# An antibody Fv against a bacterial 4-oxalocrotonate tautomerase

A site made of an exposed strand and a neighboring helix poses a mixed chemical problem. Its backbone amides and carbonyls need well-placed hydrogen-bond partners, its aliphatic side chains invite burial, and the charged groups among them are costly to strip of water. Here that surface belongs to a bacterial 4-oxalocrotonate tautomerase, and the binder is an antibody Fv of 237 residues.

Target sequence: MTTLNITYNGLSTDVPLERETRLTDADVRRIAVELLAPVQTDTFQHYVVDRFHAPGGGERIYLRPKVPFGA

Starting design: VH: QVQLVQSGAEVKKPGSSVKVSCKASGGIFSIFVFSWVRQAPGQGLEWMGGINVQSGTANYAQKFQGRVTITADESTSTAYMELSSLRSEDTAVYYCARGPRIATSRSYYYYYRINIWGQGTTVTVSS VL: QSALTQPASVSASPGQSITISCTGTSSDIGRYDAVSWYQQHPGKAPKLLIFDVSQRPSGVSHRFSGSKSGNTASLTISGLQAEDEADYYCASSADDDSLVFGTGTKVTVL

Co-folded model of the target and the binder:
């Protein structure tokens, strides 16, 4: 049980990945392009991918814009 | 670039069945819902049903319940729609379409939409 | 299942703005922030213009905007251009993972 969370245009979107799938950072960015239907394939190139394990063995993957350092 | 490529045009007799294929290239096939939408000549878009590939669960519009079967084959990245007991009013262009099932920070419930469309398959039902 | 109600046609001159309404129920538009809008030119497959009520895919002109209030969604096309002449359909999620389309609106650029 992996949930992909994508932040885009001030909106956070959860995508349930009910089947276990090993996703690279490139896979995550490609999925985000396909889910949000942007024309430019590099829309998420500079986004950060963060991975966290939930209690009980699940994973949450966050795709979000870089936060300026020391902001 | 993601594309949905559908099988070719069909001419069918009343009472027969038709099965249309929709091959997806690019992307991860299993994370999407594949919908089938038809358009009779001069008419609007009509949702027939869809399949959530992750769960294997298909949902159908009530109008088509019992006549339509929607399936997906992950090994070939292909979705299928089969419509049985064809009538002349089933003459239409049949589109496959793909989109996500998601929830947003403004929504507590999952929902889905259509992001991309196949080229369409013309099915003609005539005696 | 009832289609969402749209006006059959709307026309305006180049440079003007138009608004297309899409009226549904509390089981679709009124419940979900899940309205999408599609443009269809003659002989072509539909193309996504707006998703999730008001979101614009990358590459879609800022002249297209979407909103909703209660059970009614709206698509606005500002600065109308000749290439905007097409059929426009709204769609919404409904209960039990179903979708419902609007009746469609033909836009004519005068």
């Amino acid at each position: 049980m992996t949930t992909l969370n994508i932040t885009y245009n001030g909106l956070s979107t959860d995508v349930p990945l009910e089947r276990e799938t090993r996703l690279t950072d490139a896979d995550v960015r490609r999925i985000a392009v396909e889910l949000l239907a942007p024309v430019q394939t590099d829309t998420f190139q500079h986004y950060v991918v963060d991975r966290f394990h939930a209690p009980g063995g699940g994973e949450r993957i966050y795709l979000r814009p870089k936060v300026p350092f020391g902001a | 670039q993601v594309q949905l490529v559908q099988s070719g045009a069909e001419v069918k007799k009343p009472g027969s069945s038709v099965k249309v294929s929709c091959k997806a290239s690019g992307g991860i096939f299993s994370i999407f819902v594949f919908s089938w939408v038809r358009q009779a000549p001069g008419q609007g878009l009509e949702w027939m049903g869809g399949i959530n590939v992750q769960s294997g669960t298909a949902n159908y519009a009530q109008k088509f319940q019992g006549r339509v079967t929607i399936t997906a084959d992950e090994s070939t990245s292909t979705a299928y729609m089969e419509l049985s007991s064809l009538r002349s009013e089933d003459t239409a262009v049949y589109y496959c379409a793909r989109g996500p099932r998601i929830a947003t920070s403004r929504s507590y419930y999952y929902y889905y939409r259509i992001n991309i469309w196949g080229q369409g398959t013309t099915v003609t039902v005539s005696s | 299942q009832s289609a969402l109600t749209q006006p059959a046609s709307v026309s305006a001159s180049p440079g003007q703005s138009i608004t297309i309404s899409c009226t549904g129920t509390s089981s679709d538009i009124g419940r979900y922030d899940a309205v999408s809008w599609y443009q269809q030119h003659p002989g072509k497959a539909p193309k996504l213009l707006i998703f999730d009520v008001s979101q614009r895919p990358s590459g879609v002109s800022h002249r297209f905007s979407g909103s909703k209030s209660g059970n009614t969604a709206s698509l606005t096309i500002s600065g109308l251009q000749a290439e905007d002449e097409a059929d426009y359909y709204c769609a919404s999620s409904a209960d039990d993972d179903s979708l419902v389309f609007g009746t469609g609106t033909k836009v004519t650029v005068l």

HC and LC denote the binder's heavy and light chains, each numbered sequentially rather than by an antibody scheme. Nothing is measured in the laboratory: all structures and effects come from computation. Each mutant is made from the running best and compared with it.

In the starting model, CDR-H3 hydrogen-bonds to the target strand at Ser12 and Asp14, and CDR-H2 meets its far end around target Leu17. CDR-H1 and the base of CDR-H3 cover the helix near target Glu34, while the LC reaches target Leu36 through Val39.

## Along the strand

Mutant 1 changes HC Ile31 to Tyr and HC Ala103 to Gly, and computed binding goes down. Ile31, in CDR-H1, packs against target Leu17 and Ile31, while Ala103, in CDR-H3, pairs its backbone with that of target Asp14. The mutant cannot be placed reliably on the target. Tyrosine may crowd the aliphatic patch, or glycine may loosen the paired backbone, but the two effects cannot be separated.

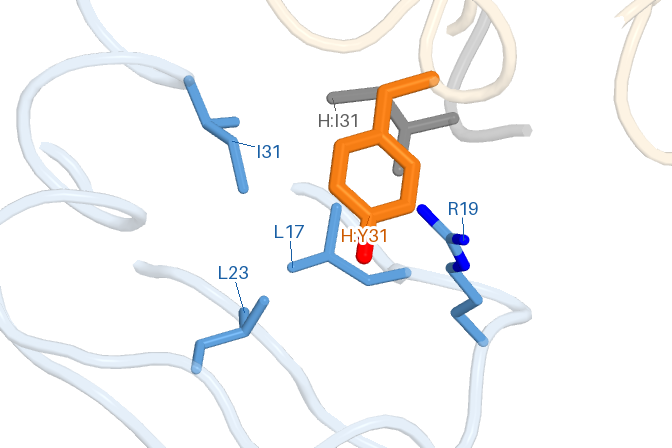
HC Ile31 to Tyr is shown near target Leu17, Arg19, Leu23 and Ile31, with the old side chain gray, the new one orange and target residues blue. These views use one predicted model apiece and draw its polar contacts as dashes; the text counts only contacts that most of the models share.

Mutant 2, HC Pro100 to Gly with HC Tyr110 to Asp, is disfavored by the calculation. These CDR-H3 residues originally rest on target Leu35 and Pro16, respectively, and the mutant's binding mode is uncertain. Glycine gives up proline's rigidity and nonpolar surface, while aspartate replaces a ring with a charge. Either could contribute.

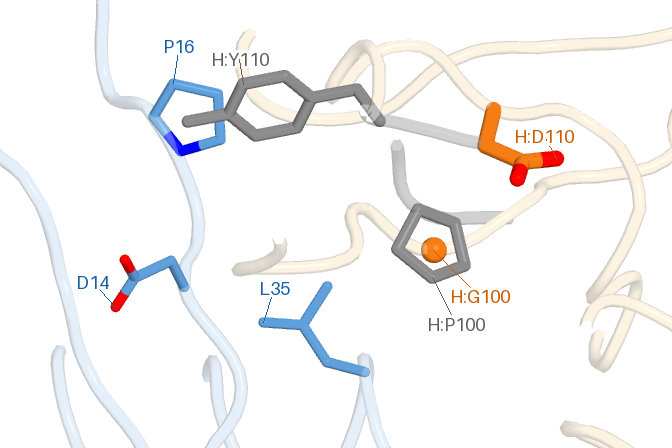
HC Pro100 to Gly and HC Tyr110 to Asp are overlaid on the earlier pose, with target Asp14, Pro16 and Leu35.

Mutant 3 changes HC Tyr110 to Asp alone, which is expected to hurt. The ring that lies on target Pro16 is gone, and no dependable pose emerges. A carboxylate is plausibly a poor neighbor for that proline and for the like-charged target Asp14. This change suffices for a predicted loss, so the cost of HC Gly100 remains unknown.

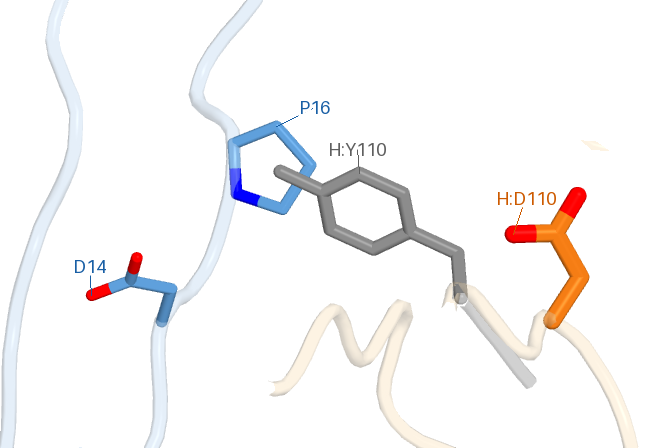
HC Tyr110 to Asp is superimposed on the earlier pose beside target Asp14 and Pro16.

In mutant 4, HC Gln54 to Asn lowers computed binding. The CDR-H2 glutamine hydrogen-bonds to the backbone of target Pro16 and Glu18 and packs on target Leu17. Asparagine offers the same amide with one methylene less. In this background it may fail to reach those partners, though the model is too uncertain to show it.

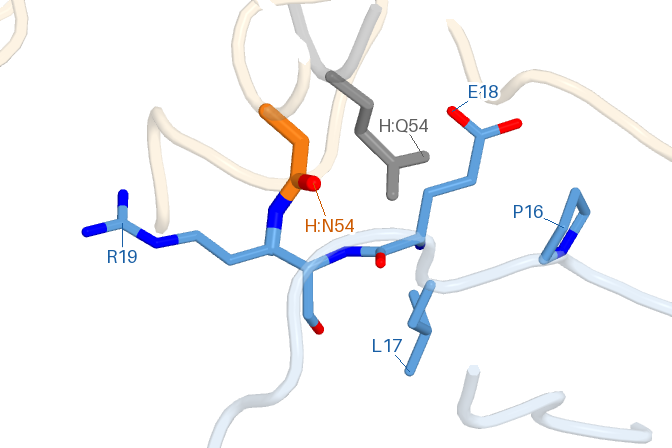
HC Gln54 to Asn appears with target Pro16, Leu17, Glu18 and Arg19.

## The helix and the loop beyond it

Mutant 5, HC Arg98 to Tyr, leaves computed binding about the same. Arginine, at the base of CDR-H3, forms a salt bridge with target Glu34, whereas tyrosine makes no persistent target contact. The ion pair may contribute little once desolvation is paid for. Arg98 is retained.

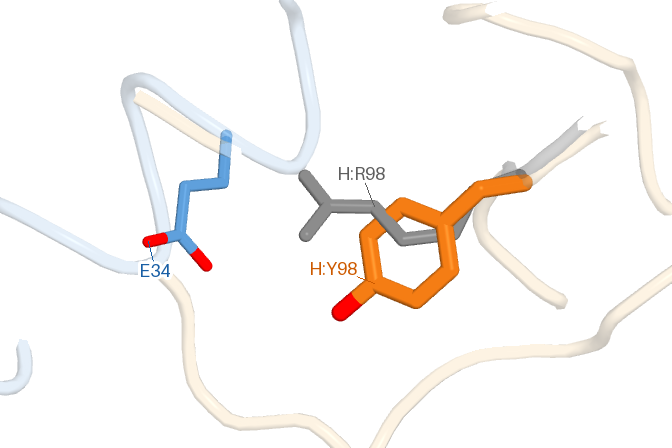
HC Arg98 to Tyr is drawn next to target Glu34.

The calculation disfavors mutant 6, HC Phe32 to Tyr. The CDR-H1 phenyl ring packs against target Glu34 and Leu35, and adding a hydroxyl leaves the complex poorly defined. One possibility is that the hydroxyl points into a sheltered space without a hydrogen-bond partner.

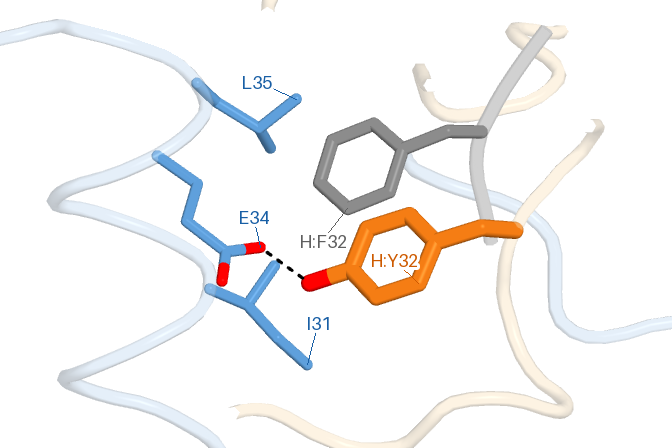
HC Phe32 to Tyr is shown with target Ile31, Glu34 and Leu35.

Mutant 7 changes LC Pro57 to Asp and is expected to hurt. The CDR-L2 proline sits against target Ala37, and the aspartate mutant has no trustworthy placement. A charge probably suits this nonpolar stretch poorly, and losing proline may also relax the binder's loop.

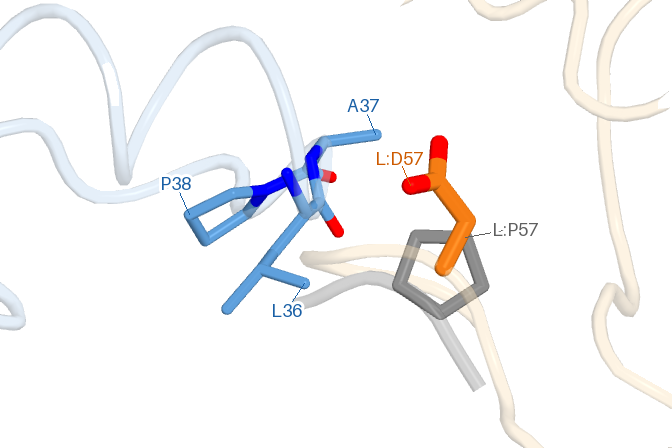
LC Pro57 to Asp is laid onto the earlier pose, near target Leu36, Ala37 and Pro38.

## CDR-H1 and its surroundings

With HC Ser30 to Thr, mutant 8 is neither favored nor disfavored by the calculation. Serine has no stable target contact, and threonine only grazes target Arg19. The backbone of HC Val53 also gains a hydrogen bond to that arginine, without evident benefit. The position seems peripheral, and Ser30 stays.

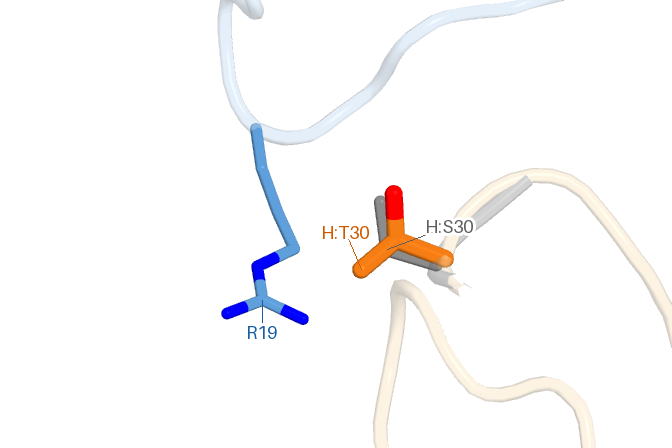
HC Ser30 to Thr is seen beside target Arg19.

Mutant 9 combines HC Ile28 to Gln, HC Ser55 to Tyr and HC Thr104 to Asn, and computed binding falls. Before the changes, Ile28 packs on target Arg30 and Ile31, Ser55 in CDR-H2 brushes target Glu18, and Thr104 in CDR-H3 rests on target Leu11. The mutant's pose is unresolved. The new amides make packing positions more polar and tyrosine adds bulk, but no single change can be blamed.

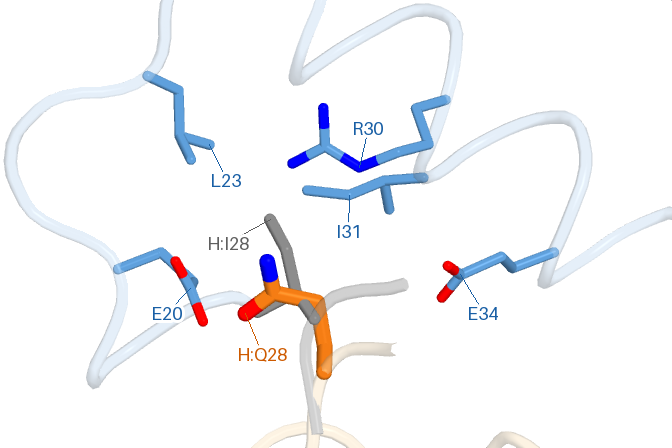
HC Ile28 to Gln is shown among target Glu20, Leu23, Arg30, Ile31 and Glu34.

Mutant 10, HC Gly26 to Ser, has no clear effect on computed binding. Both residues make only glancing contact with target Glu34, suggesting room for a small side chain but nothing for it to gain. Gly26 is kept.

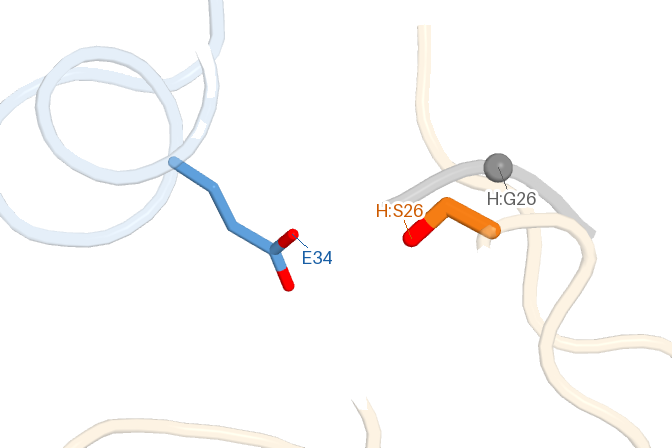
HC Gly26 to Ser appears near target Glu34.

In mutant 11, HC Gly27 to Asn is disfavored by the calculation. The glycine backbone hydrogen-bonds to target Glu34, and with asparagine the model settles on no reliable arrangement. This close approach to the helix may leave little room for a side chain, or may depend on glycine's backbone freedom.

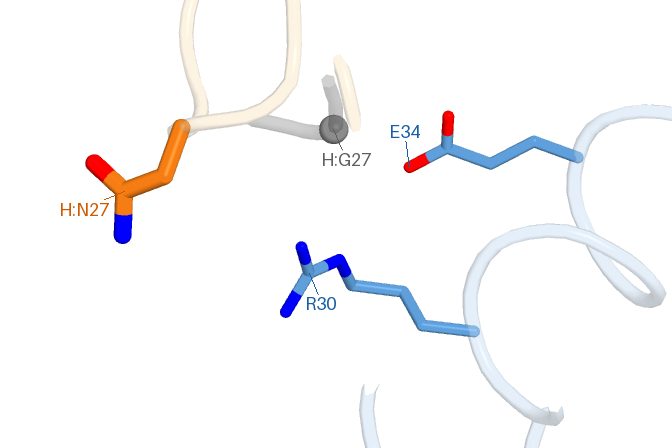
HC Gly27 to Asn is overlaid on the earlier pose, with target Arg30 and Glu34.

Mutant 12 changes HC Phe32 to Trp, and computed binding goes up. Phenylalanine packs on target Glu34 and Leu35, while tryptophan registers only against Glu34, so the contacts do not explain the gain. The broad indole may fit the helix surface better, and its size suggests that bulk alone is not tyrosine's difficulty. This mutant becomes the running best.

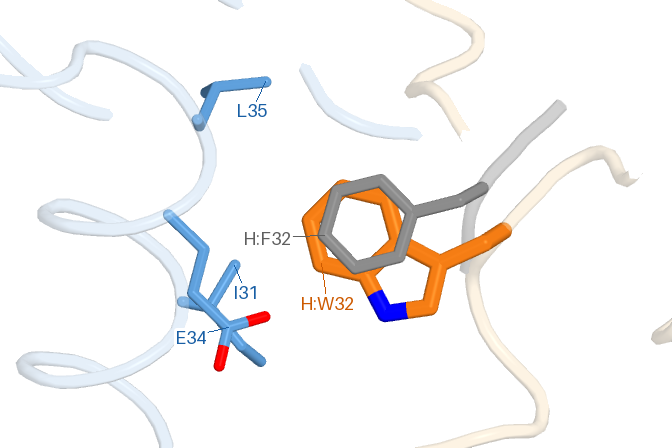
HC Phe32 to Trp is drawn with target Ile31, Glu34 and Leu35.

## The end of the strand and the adjoining loop

Mutant 13, HC Gln54 to Ile, is expected to hurt. Isoleucine packs on target Leu17 and Glu18, but its side chain cannot replace glutamine's hydrogen bonds to the backbone of target Pro16 and Glu18. Nonpolar contact apparently does not compensate for leaving those groups unpaired.

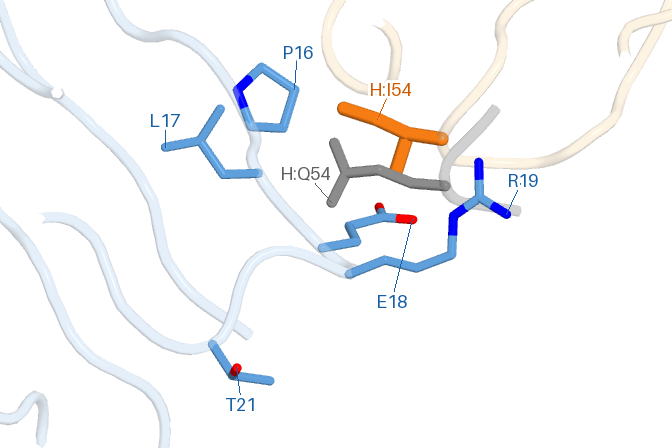
HC Gln54 to Ile is shown with target Pro16, Leu17, Glu18, Arg19 and Thr21.

Mutant 14 makes the change HC Gln54 to Asn in the HC Trp32 background, and the calculation favors it. Asparagine gives up the bond to target Pro16 but keeps the packing on Leu17. It hydrogen-bonds to the backbone of target Glu18 and Arg19 and to target Thr21, and its own backbone also bonds to Arg19.

The same change is disfavored in mutant 4, whose only difference is HC Phe32. Tryptophan may seat the binder so that the shorter amide finds these partners. Asn54 joins the running best.

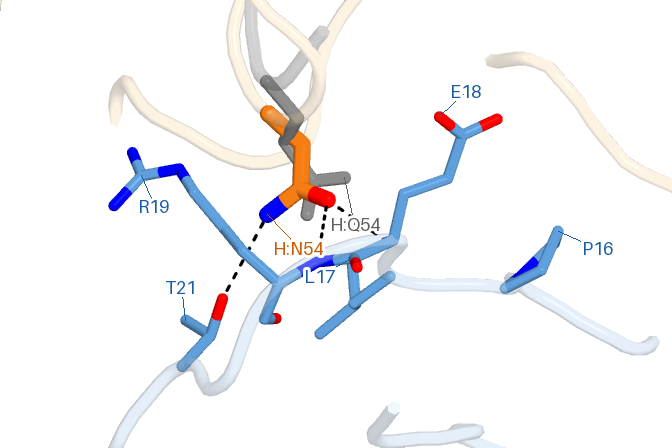
HC Gln54 to Asn is seen among target Pro16, Leu17, Glu18, Arg19 and Thr21.

Mutant 15 pairs HC Ile31 to Val with HC Tyr110 to Val, and computed binding rises. Val31 preserves the packing on target Leu17 and Ile31. Val110 makes no lasting contact where tyrosine lay on target Pro16, and the backbone of HC Asn54 loses its bond to target Arg19. The contacts thus offer no reason for the gain. They do suggest that the ring at 110 is dispensable, and that aspartate's penalty there has more to do with charge. Both valines are carried forward.

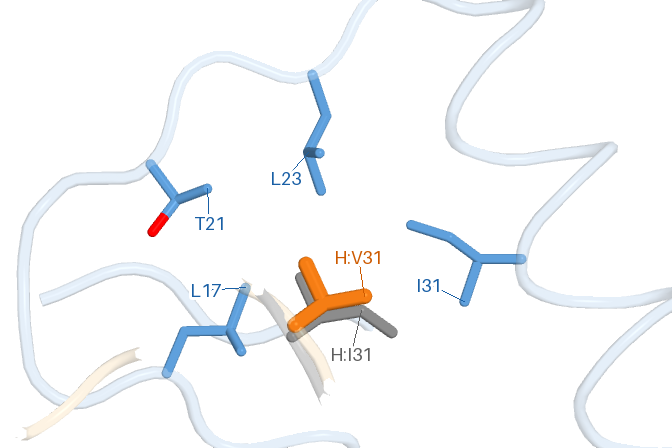
HC Ile31 to Val appears with target Leu17, Thr21, Leu23 and Ile31.

## Heavy and light chains across the site

Mutant 16 comprises HC Ala103 to Ser, LC Phe51 to Tyr and LC Asp95 to Ser, a combination expected to help. Ser103 maintains the backbone pairing with target Asp14. The framework residue Tyr51 still packs on target Leu36 and adds a hydrogen bond to its backbone, something a phenyl ring cannot offer. Position 95, in CDR-L3, has no consistent target contact before or after.

Elsewhere, HC Asn115 gains a bond to the backbone of target Leu35 and LC Gln55 gains one to target Asn9, while HC Thr104 leaves target Leu11. The added hydrogen bonds are a plausible source of the gain, but no change is isolated. All three enter the running best.

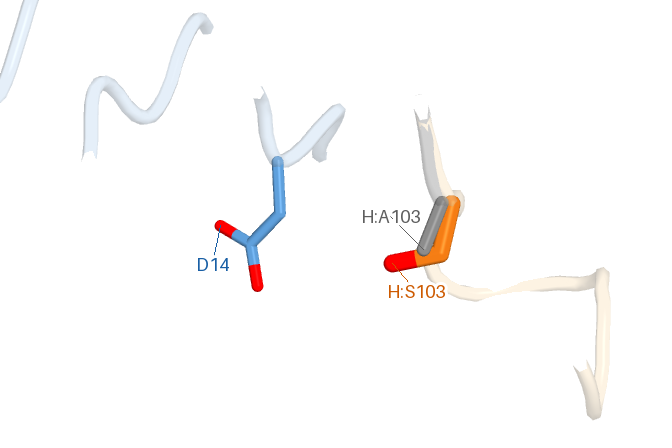
HC Ala103 to Ser is shown beside target Asp14.

Mutant 17 changes HC Asn52 to Asp, HC Asn54 to Ser and LC Pro57 to Ala, and computed binding drops sharply. Asn52, in CDR-H2, has no regular target contact, and Pro57 now only skims target Ala37. Asn54, however, packs on target Leu17 and Arg19 and bonds to Glu18, Arg19 and Thr21. The mutant yields no credible pose. Serine may be too short to sustain that network, though the new charge near target Glu18 or the lost proline could also be responsible.

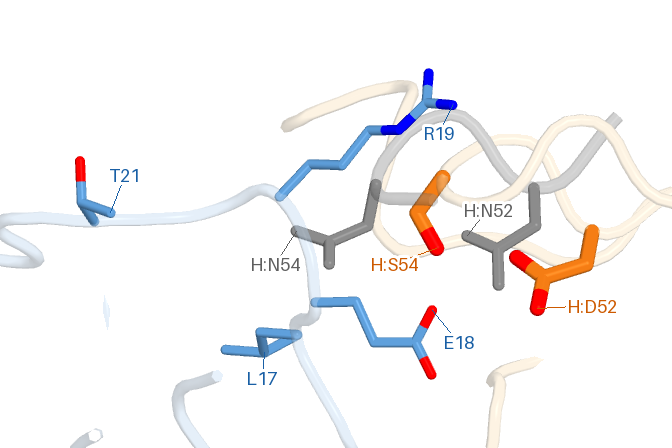
HC Asn54 to Ser and HC Asn52 to Asp are drawn with target Leu17, Glu18, Arg19 and Thr21.

In mutant 18, HC Val31 to Ile leaves computed binding essentially unchanged. Either side chain packs on target Leu17 and Ile31, so the patch seems indifferent to the extra carbon. This hints that HC Val110 underlies the gain in mutant 15, although the background has since changed. Val31 remains.

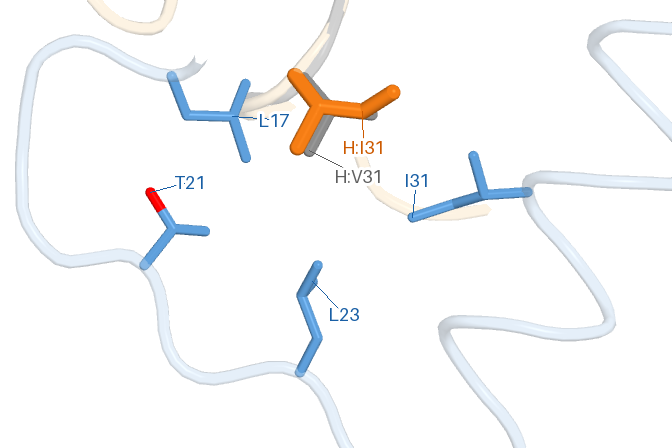
HC Val31 to Ile is shown near target Leu17, Thr21, Leu23 and Ile31.

## The assembled interface

The overall best design is mutant 16, which carries HC Val31, Trp32, Asn54, Ser103 and Val110 with LC Tyr51 and Ser95. The calculation favors it over the starting design by a wide margin and models its interface with confidence.

Final design: VH: QVQLVQSGAEVKKPGSSVKVSCKASGGIFSVWVFSWVRQAPGQGLEWMGGINVNSGTANYAQKFQGRVTITADESTSTAYMELSSLRSEDTAVYYCARGPRISTSRSYYVYYRINIWGQGTTVTVSS VL: QSALTQPASVSASPGQSITISCTGTSSDIGRYDAVSWYQQHPGKAPKLLIYDVSQRPSGVSHRFSGSKSGNTASLTISGLQAEDEADYYCASSASDDSLVFGTGTKVTVL

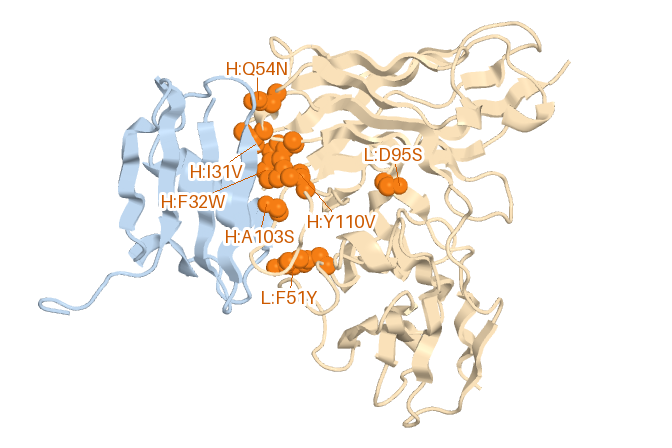
The whole final complex is shown with the target pale blue, the binder pale orange and side chains that differ from the start as orange spheres.

## What the site asks of a binder

On the helix, the predictions favor tryptophan at HC 32, which in the final model covers target Ile31, Glu34 and Leu35, and a branched aliphatic residue, valine or isoleucine, at HC 31. HC Ile28 and Pro100 supply further nonpolar packing. The salt bridge from HC Arg98 appears replaceable, and that between HC Glu74 and target Arg19 is untested.

Much of the remaining modelled interface engages target backbone. HC Ser103 and Ser105 pair with target Asp14 and Ser12, while HC Ile102 packs along the strand. HC Arg113, HC Asn115 and LC Tyr51 bond to the end of the helix, and LC Ser58 pairs with target Ala37. At HC 54 the predictions favor an amide, with asparagine preferred once HC Trp32 is present. Valine at HC 110 and tyrosine at LC 51 are supported only as parts of combinations.

The predictions argue against aspartate at HC 110 or LC 57, tyrosine at HC 32, isoleucine at HC 54, and asparagine in place of HC Gly27. Overall they favor nonpolar cover over the target's aliphatic patches and well-placed hydrogen-bonding groups at its exposed backbone, with each change judged in the background where it is to be used.